# Dressing a Nanobody's Loops for a NUDIX Domain

Target, the NUDIX domain-containing protein from an Armatimonadota bacterium: MFNQPIPAVGAIIIKDRHILLIKRGAEPSYGKWSVPGGHIELGETIENALKREVLEETGLVVEISHLAGVYDLIARDGENIEHHYVIIEFLAEAVSGKLRAGTDALECRWVPLAEIANWDVTTTVIACLRENNLI

Starting nanobody, numbered sequentially along the chain: QVQLQESGGGLVQPGGSLRLSCAASGTISKFNLAGWYRQAPGKERELVASIGGSRGTKYAESVEGRFTISRDNVKNTLYLQMNSLKPEDTAMYYCRDRIYSSWGQGTQVTVSS

This is the structural model for those sequences.
Amino acid sequence: MFNQPIPAVGAIIIKDRHILLIKRGAEPSYGKWSVPGGHIELGETIENALKREVLEETGLVVEISHLAGVYDLIARDGENIEHHYVIIEFLAEAVSGKLRAGTDALECRWVPLAEIANWDVTTTVIACLRENNLI
Amino acid sequence: QVQLQESGGGLVQPGGSLRLSCAASGTISKFNLAGWYRQAPGKERELVASIGGSRGTKYAESVEGRFTISRDNVKNTLYLQMNSLKPEDTAMYYCRDRIYSSWGQGTQVTVSS
């Protein structure tokens, strides 16, 4: 049922001037680079959703440090709304685990922040990074 | 290759105040994502306070209401104002720039009666 916005989370994880990006394996934005994240499941807290999605997609265990922002992702097909997400982005830190691409990610990579303009990154992630003075 | 240097530590009586400073070499670090940590003898290093770009500050429960993290963008300096100090605040205090994944060398804070 897609007649209401869907809550989602995402994690901005930075280490040694690199940001962790994943290549999306699902719509919307298939094939673009984004941050680890996904839907909040029924009964799941925002923090647990973030930690679960990061672990599933990247193998990393994170601690949340700060709210980074809240963003709309609205994908249209003509007059129809195909996807509508409310994305809650967090600044987070990897505290353990070994990086690996997981369930829904085509790839996952540490990308230098200075080079992020060379990557096809989703607009919500770019906006969040700029609003937090990270690019 | 960001080098961080803490200062402002020392010996203080319970109830006293100290202000820690952390300077970065050059003008590379702006402390947009940064924090203060502490380590008492025999304990693990713990987060004391952090600042996350434009989104605010966070504190450990043990220091909330007593400590304030801040930064000066002109001086490129991260601060920790510590008020109402207690003996359990005794530790080596470290600043950290999380963008560069860099730590300072630490400054000792000792609170003794």

Every structure and every binding effect described here is a computed prediction; none has been measured in a laboratory.

## The binder's loops near R17, H66 and E93

Trial 1 combines R55G, R98F and Y100W. In the binder's CDR2, R55 has no steady contact with the target. In CDR3, R98 hydrogen-bonds to the target's S65 and forms a salt bridge with its E93, while Y100 packs on the target's R17.

In this computational screen, the trio is predicted to weaken binding greatly, so the starting design remains the reference. The model finds no clear placement for the variant, leaving no new contacts to read. The bulkier W100 may fit poorly beside R17, but the mutations came together and none can be singled out.

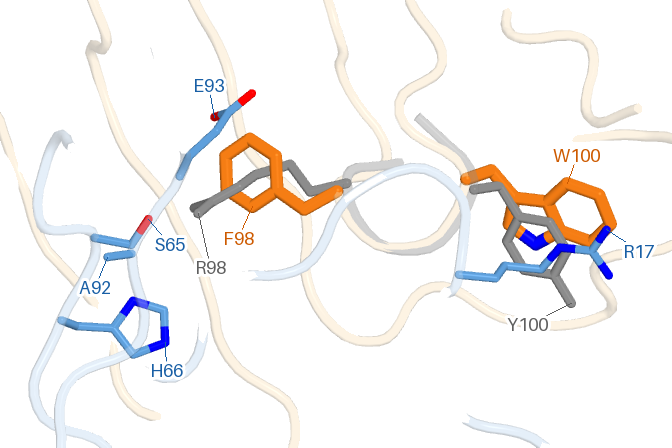
R98F and Y100W near the target's R17, S65 and E93, with the old side chains in gray, the new ones in orange and the target's residues in blue. These views use one predicted model apiece and draw its polar contacts as dashes; the text goes by what most predictions agree on, which may be fewer bonds.

Trial 2 combines G52E, G56D and S101N. G52, in CDR2, makes a backbone hydrogen bond to the target's H66, and nearby G56 only grazes that histidine. In CDR3, the side chain of S101 hydrogen-bonds to the backbone of the target's D16.

The short version for G52E, G56D and S101N: likely much worse binding. The reference is unchanged. Again the variant has no dependable predicted placement. Two acidic side chains now stand where glycines were, and the cost of stripping water from their charges may contribute, though S101N changed at the same time.

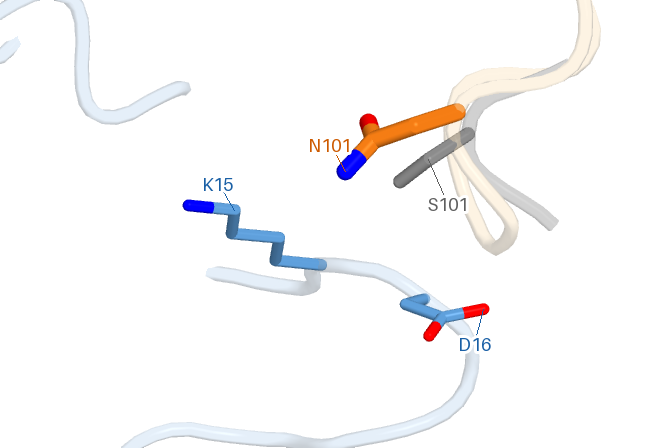
S101N laid onto the earlier design's pose, with the target's K15 and D16.

Trial 3 stays in CDR2 with I51T, R55Y and G56Q. I51 and G56 each make slight contact with the target's H66, and R55 still has no lasting partner.

I51T, R55Y and G56Q against the reference: a large predicted advantage to the reference, which stays in place. The variant's position on the target is too uncertain to describe. Little direct contact was at stake, so the contacts don't explain the size of the loss. Threonine is smaller and more polar than isoleucine, which may matter at position 51, but that is only an inference.

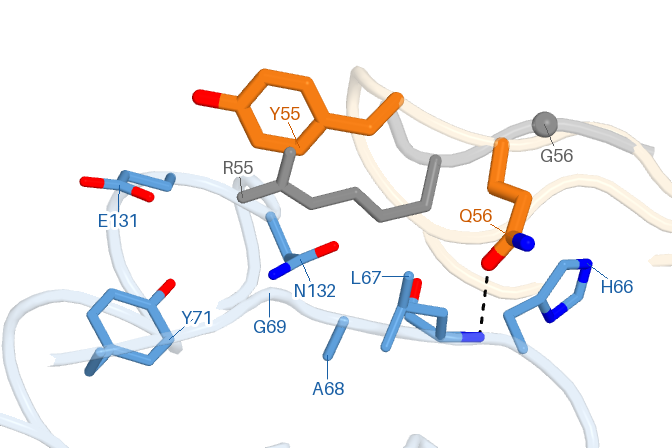
R55Y and G56Q, with the target's H66, E131 and N132 among the residues drawn.

## The L91 surface and the N132 to L134 edge

Trial 4 combines L33W, G52I and G53S. In CDR1, L33 packs on the target's L91. In CDR2, G52 makes its backbone hydrogen bond to H66, and G53 lies just within reach of the target's N132.

Binding to the target is predicted to be enhanced by this set, and the variant becomes the reference. W33 now packs on the target's I14, S65, L91, A92 and E93 and hydrogen-bonds to S65. I52 packs on H66 and L91, and S53 touches N132 and N133 lightly. Elsewhere in the binder, S54 and R55 gain hydrogen bonds to N132, while K58 stops packing on S65. The likeliest reason is that larger nonpolar side chains cover L91 more fully, although the three mutations are not separated.

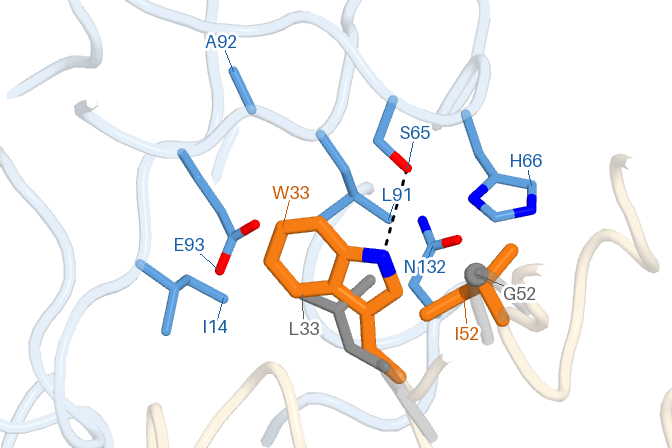
L33W and G52I around the target's I14, S65, H66 and L91.

Trial 5 combines S29N, N32V and I99V. S29, in CDR1, has no steady target contact. The side chain of N32 hydrogen-bonds to the backbone of the target's N133. I99, in CDR3, forms backbone-to-backbone hydrogen bonds with D16 and R17 and packs on R17 and L134.

My guess from the modelling is that S29N, N32V and I99V together strengthen binding, and they are carried forward. V32 gives up the hydrogen bond but packs on N133 and L134. V99 keeps its backbone bonds and its packing on R17, losing only the contact with L134. N29 still has no steady partner. A nonpolar residue at position 32 plausibly suits L134, though the gain belongs to the set.

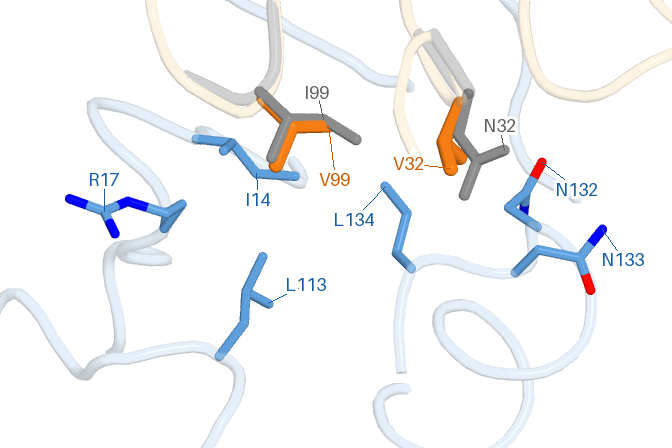
N32V and I99V beside the target's R17, N133 and L134.

## Around N133 and R17

Trial 6 combines I51T, S53D and Y100R. In the reference, I51 brushes H66, S53 hydrogen-bonds to the target's N133, and Y100 packs on the target's R17.

The variant with I51T, S53D and Y100R is one to drop: it is predicted to bind the target much less well. The reference stands. D53 keeps the hydrogen bond to N133 and T51 still grazes H66, but R100 brings a positive charge close to the target's positively charged R17. The binder's V32 also loses its packing on L134. Repulsion between the two arginines is a reasonable suspect, with the other mutations still in play.

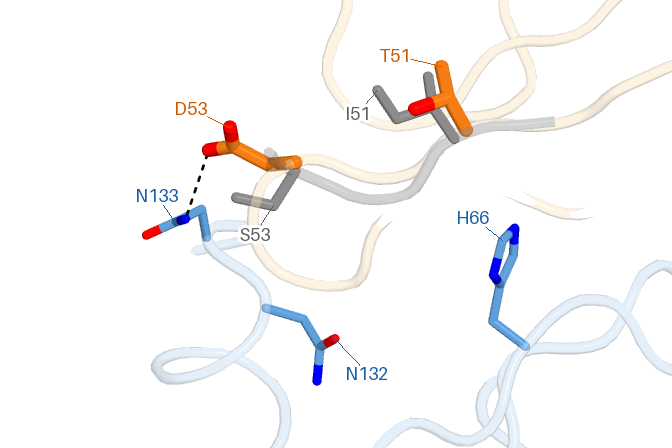
I51T and S53D, with the target's H66, N132 and N133.

Trial 7 combines N29F, V32I and R55G. N29 has no steady target contact, V32 packs on the target's N133 and L134, and R55 makes only fleeting contact with E131.

In the same computational comparison, N29F, V32I and R55G are predicted to weaken binding by a wide margin, and the reference is kept. No trustworthy arrangement emerges for the new side chains. Isoleucine is only slightly larger than valine and equally nonpolar, so chemistry alone gives no obvious reason for so large a drop, and the contacts offer none.

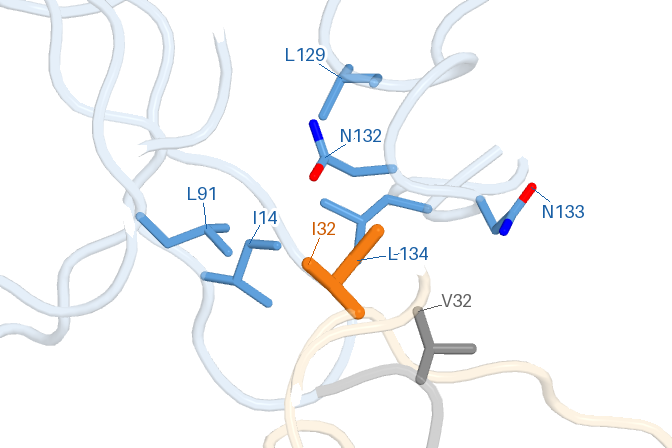
V32I laid onto the earlier design's pose, near the target's L91, N133 and L134.

Trial 8 combines R55G, G56A, R98F and Y100S. R55 and G56 make only marginal contacts, with the target's E131 and H66 respectively. R98 hydrogen-bonds to S65 and pairs with E93, and Y100 packs on R17.

The short version for R55G, G56A, R98F and Y100S: likely better binding. This variant becomes the reference. F98 now packs on E93, S100 still packs on R17, A56 still brushes H66, and G55 has no steady contact. S53 gains packing on N132 and K58 on S65, while V32 loses its packing on N133 and L134, and W33 loses E93. The binder's R96 still forms a salt bridge with E93, which may make the charge of R98 dispensable. R55G and R98F also appeared in trial 1, so their effect seems to depend on what accompanies them.

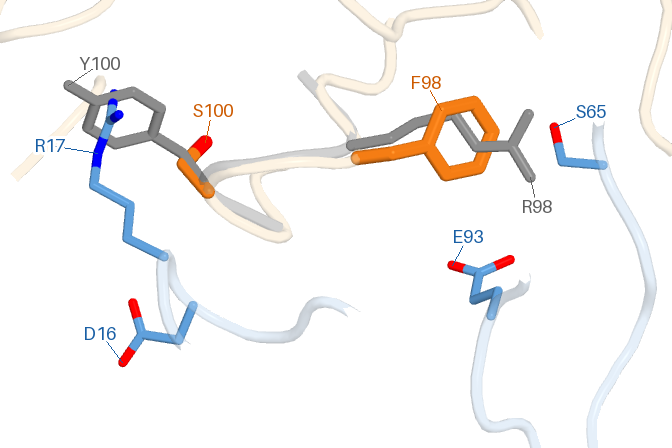
R98F and Y100S, with the target's D16, R17, S65 and E93.

## H66, L91 and the D16 backbone

Trial 9 combines I52E, F98M and S101G. I52 packs on the target's H66 and L91, F98 packs on E93, and the side chain of S101 hydrogen-bonds to the backbone of D16.

I52E, F98M and S101G against the reference: a large predicted advantage to the reference, so nothing is carried forward. The model cannot place the variant with any certainty. A charged glutamate is a poor chemical match for nonpolar L91, which may explain part of the loss. S101G also removes the side chain that reached the D16 backbone.

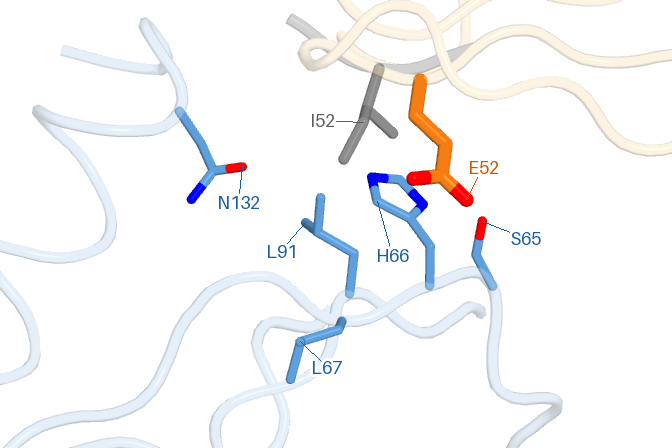
I52E near the target's H66, L67 and L91.

Trial 10 combines S50D, S100D and S101H. S50, in CDR2, lightly touches the target's S65 and H66. S100 packs on R17, and S101 holds the D16 backbone.

Binding is predicted to be diminished by this set, and the reference remains. Yet D50 gains hydrogen bonds to S65 and H66 and packs on H66, D100 still packs on R17, and H101 both hydrogen-bonds to D16 and packs on it. The visible cost is that W33 no longer packs on I14. Losing that nonpolar contact may outweigh the polar gains.

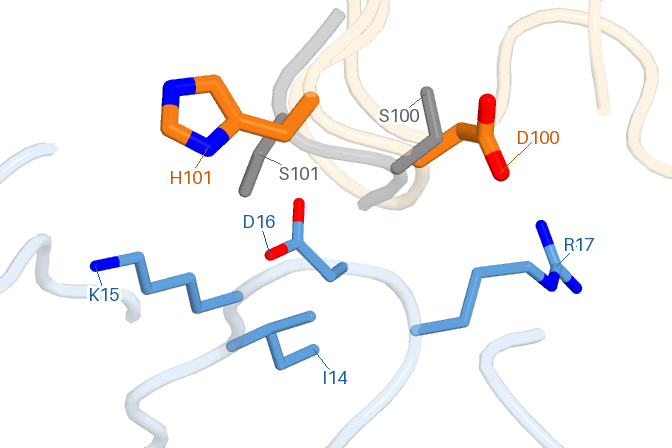
S100D and S101H, with the target's D16 and R17 among the residues drawn.

## Charge at E93 and the middle of CDR3

Trial 11 combines K58N, R96T and V99N. The side chain of K58 hydrogen-bonds to the backbone of the target's S65 and packs on S65 and H66. R96 forms the salt bridge with E93, and V99 shares a backbone-to-backbone hydrogen bond with R17.

My guess, following the prediction, is that K58N, R96T and V99N weaken binding severely. The reference does not change. The variant has no reliable modelled pose. Uncharged T96 cannot pair with E93, a likely contributor, though K58N and V99N may cost something too.

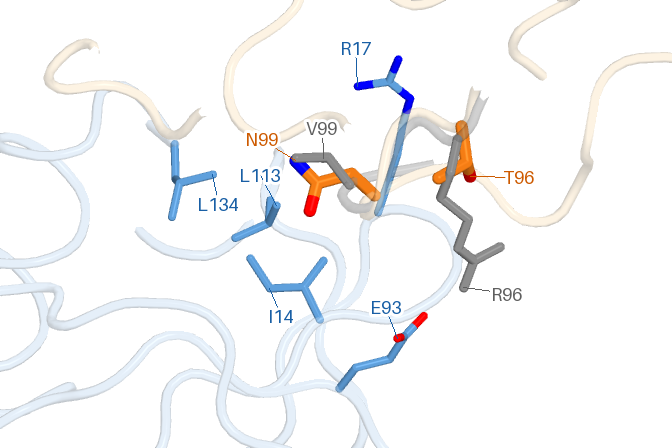
R96T and V99N laid onto the earlier design's pose, near the target's R17, E93 and L113.

Trial 12 combines T27D, S50D, I52Y and V99E. T27, in CDR1, hydrogen-bonds to the target's R17. S50 lightly touches S65 and H66, I52 packs on H66 and L91, and V99 keeps its backbone bond with R17.

The variant carrying T27D, S50D, I52Y and V99E is set aside, with much worse binding predicted. D27 forms a salt bridge and a backbone hydrogen bond with R17, and D50 hydrogen-bonds to H66 and packs on it. Y52 packs on H66, L91 and N132 and hydrogen-bonds to N132. E99 keeps the backbone bond and packs on L113, and K58 gains a hydrogen bond to the backbone of I64. Against this, W33 loses I14, and S53 loses its packing on N132 and its hydrogen bond to N133. As in trial 10, the lost W33 packing may matter, but the contacts don't settle it.

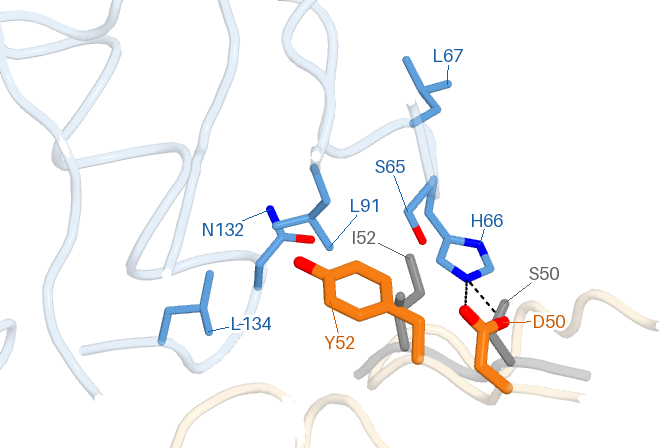
S50D and I52Y, with the target's S65, H66, L91 and N132.

Trial 13 combines S50G, S53L and R96F. S50 makes its light contact with S65 and H66, S53 packs on N132 and N133 and hydrogen-bonds to N133, and R96 pairs with E93.

In the computational screen, S50G, S53L and R96F are predicted to weaken binding strongly, and the reference holds. Here too the modelled placement is unreliable. Phenylalanine has no charge to offer E93, and leucine cannot replace serine's hydrogen bond to N133; either loss could contribute.

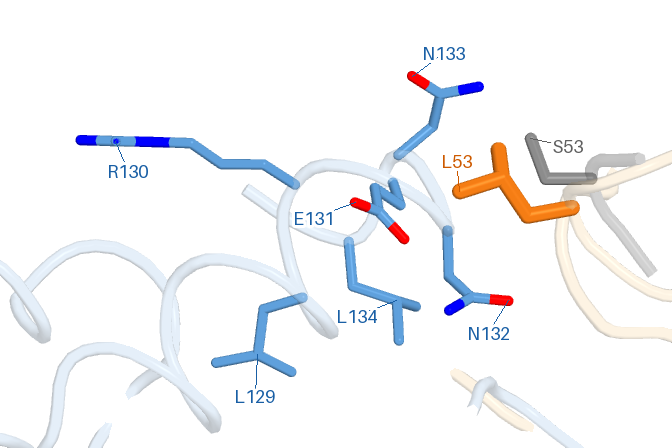
S53L laid onto the earlier design's pose, beside the target's N132, N133 and L134.

Trial 14 changes four neighbours in CDR3: F98L, V99M, S100K and S101R. F98 packs on E93, V99 shares its backbone bond with R17, S100 packs on R17, and S101 reaches the D16 backbone.

The short version for F98L, V99M, S100K and S101R: likely far worse binding. The reference is retained. The variant cannot be placed convincingly. K100 puts a positive charge at the position facing R17, as R100 did in trial 6, so repulsion is again a plausible factor among four simultaneous mutations.

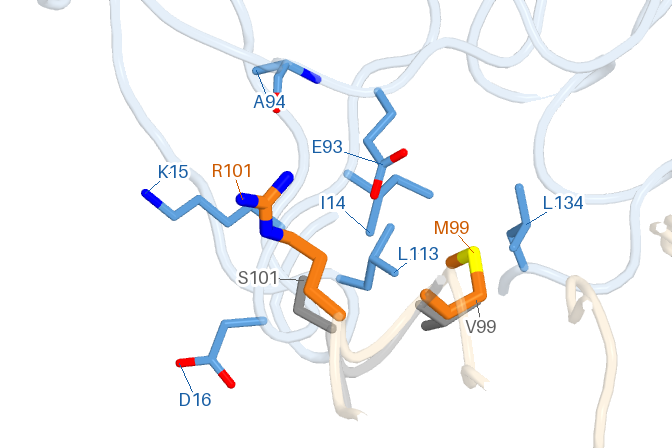
V99M and S101R laid onto the earlier design's pose, near the target's D16, E93 and L113.

## W33 and the residues around it

Trial 15 combines I28Q, W33I and F98G. I28, in CDR1, brushes R17. W33 packs on I14, S65, L91 and A92 and hydrogen-bonds to S65. F98 packs on E93.

I28Q, W33I and F98G against the reference: a predicted advantage to the reference, which remains. I33 packs on only L91 and L134, G98 just reaches I14, and Q28 has no steady contact. V32 regains L134, and S53 exchanges its hydrogen bond to N133 for one to the backbone of N132. Isoleucine is smaller than tryptophan and cannot hydrogen-bond through its side chain, which fits the loss without isolating it.

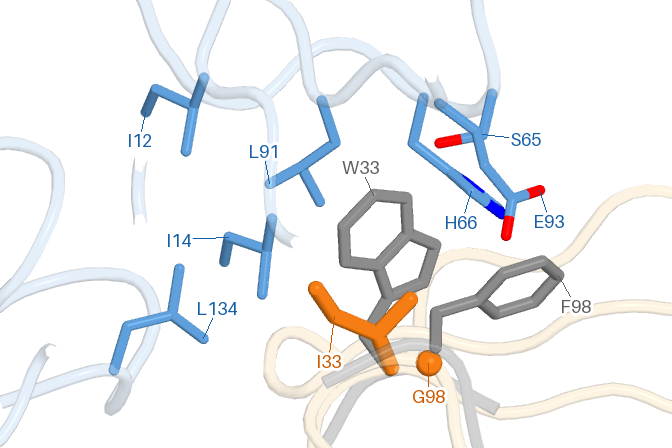
W33I and F98G, with the target's I14, S65, L91 and L134.

Trial 16 combines I28Q, S50N and F98P. I28 and S50 both make light contacts, with R17 and with S65 and H66 respectively, while F98 packs on E93.

Binding is expected to be diminished by these mutations, and the reference is kept. N50 hydrogen-bonds to both the side chain and the backbone of S65, P98 still packs on E93, and W33 regains E93. Q28 has no steady partner, K58 no longer packs on S65, and S100 no longer packs on R17. Those lost contacts may offset the new hydrogen bonds, but the balance is not obvious.

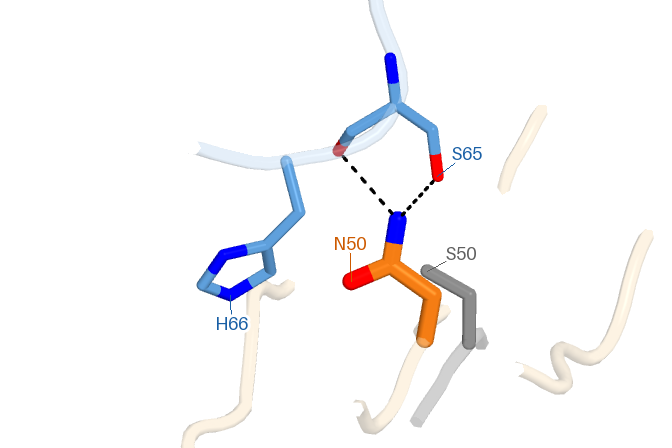
S50N, with the target's S65 and H66.

Trial 17 combines I51Q, S53H, T57I and K58G, all in CDR2. I51 and T57 graze H66. S53 packs on N132 and N133 and hydrogen-bonds to N133, and K58 hydrogen-bonds to the S65 backbone while packing on S65 and H66.

My guess from the model is that I51Q, S53H, T57I and K58G weaken binding greatly, so the reference is unchanged. H53 keeps its contacts with N133 but loses N132. Q51 and I57 still graze H66, and V32 regains packing on N133 and L134. G58 retains only a faint touch on H66. Without a side chain, it cannot replace lysine's bond to the S65 backbone, a likely part of the cost.

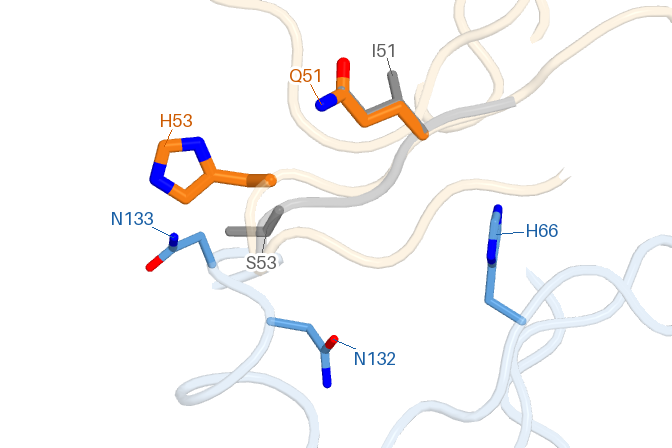
I51Q and S53H, with the target's H66, N132 and N133.

## The finished interface

The best design overall is the variant from trial 8, predicted to bind far better than the starting nanobody: QVQLQESGGGLVQPGGSLRLSCAASGTINKFVWAGWYRQAPGKERELVASIISSGATKYAESVEGRFTISRDNVKNTLYLQMNSLKPEDTAMYYCRDFVSSSWGQGTQVTVSS

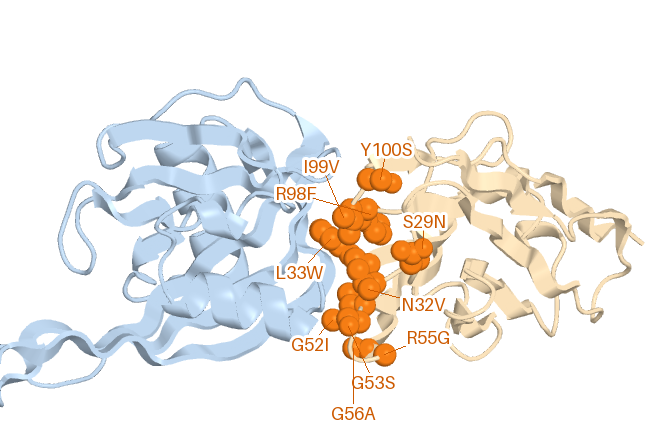
The whole final complex, with the target in pale blue, the binder in pale orange and the side chains that differ from the start as orange spheres.

## What this target wants from a binder

The predictions favor a broad nonpolar centre framed by specific polar contacts. At position 33, tryptophan covers the target's I14 and L91 while hydrogen-bonding to S65; leucine and isoleucine reach less. At position 52, isoleucine suits H66 and L91. Glutamate there appears only in strongly disfavored sets, and tyrosine's extra contacts did not rescue its set.

Around this centre, the predictions favor keeping R96 to pair with E93, K58 to hold the S65 backbone, and S101 to reach the D16 backbone. Every set that replaced one of them was disfavored, though always alongside other mutations. Serine at position 53 suits N132 and N133, and small serine at position 50 fared better than aspartate, asparagine or glycine, even where new hydrogen bonds formed.

Near R17, valine at position 99 and serine at position 100 belong to the best design. Lysine or arginine at position 100 is best avoided, since like charges repel. At position 98, phenylalanine works in the final setting but not in trial 1, so its value depends on its neighbours. The broader caution is that added contacts do not guarantee a predicted gain, especially when W33 loses its hold on I14.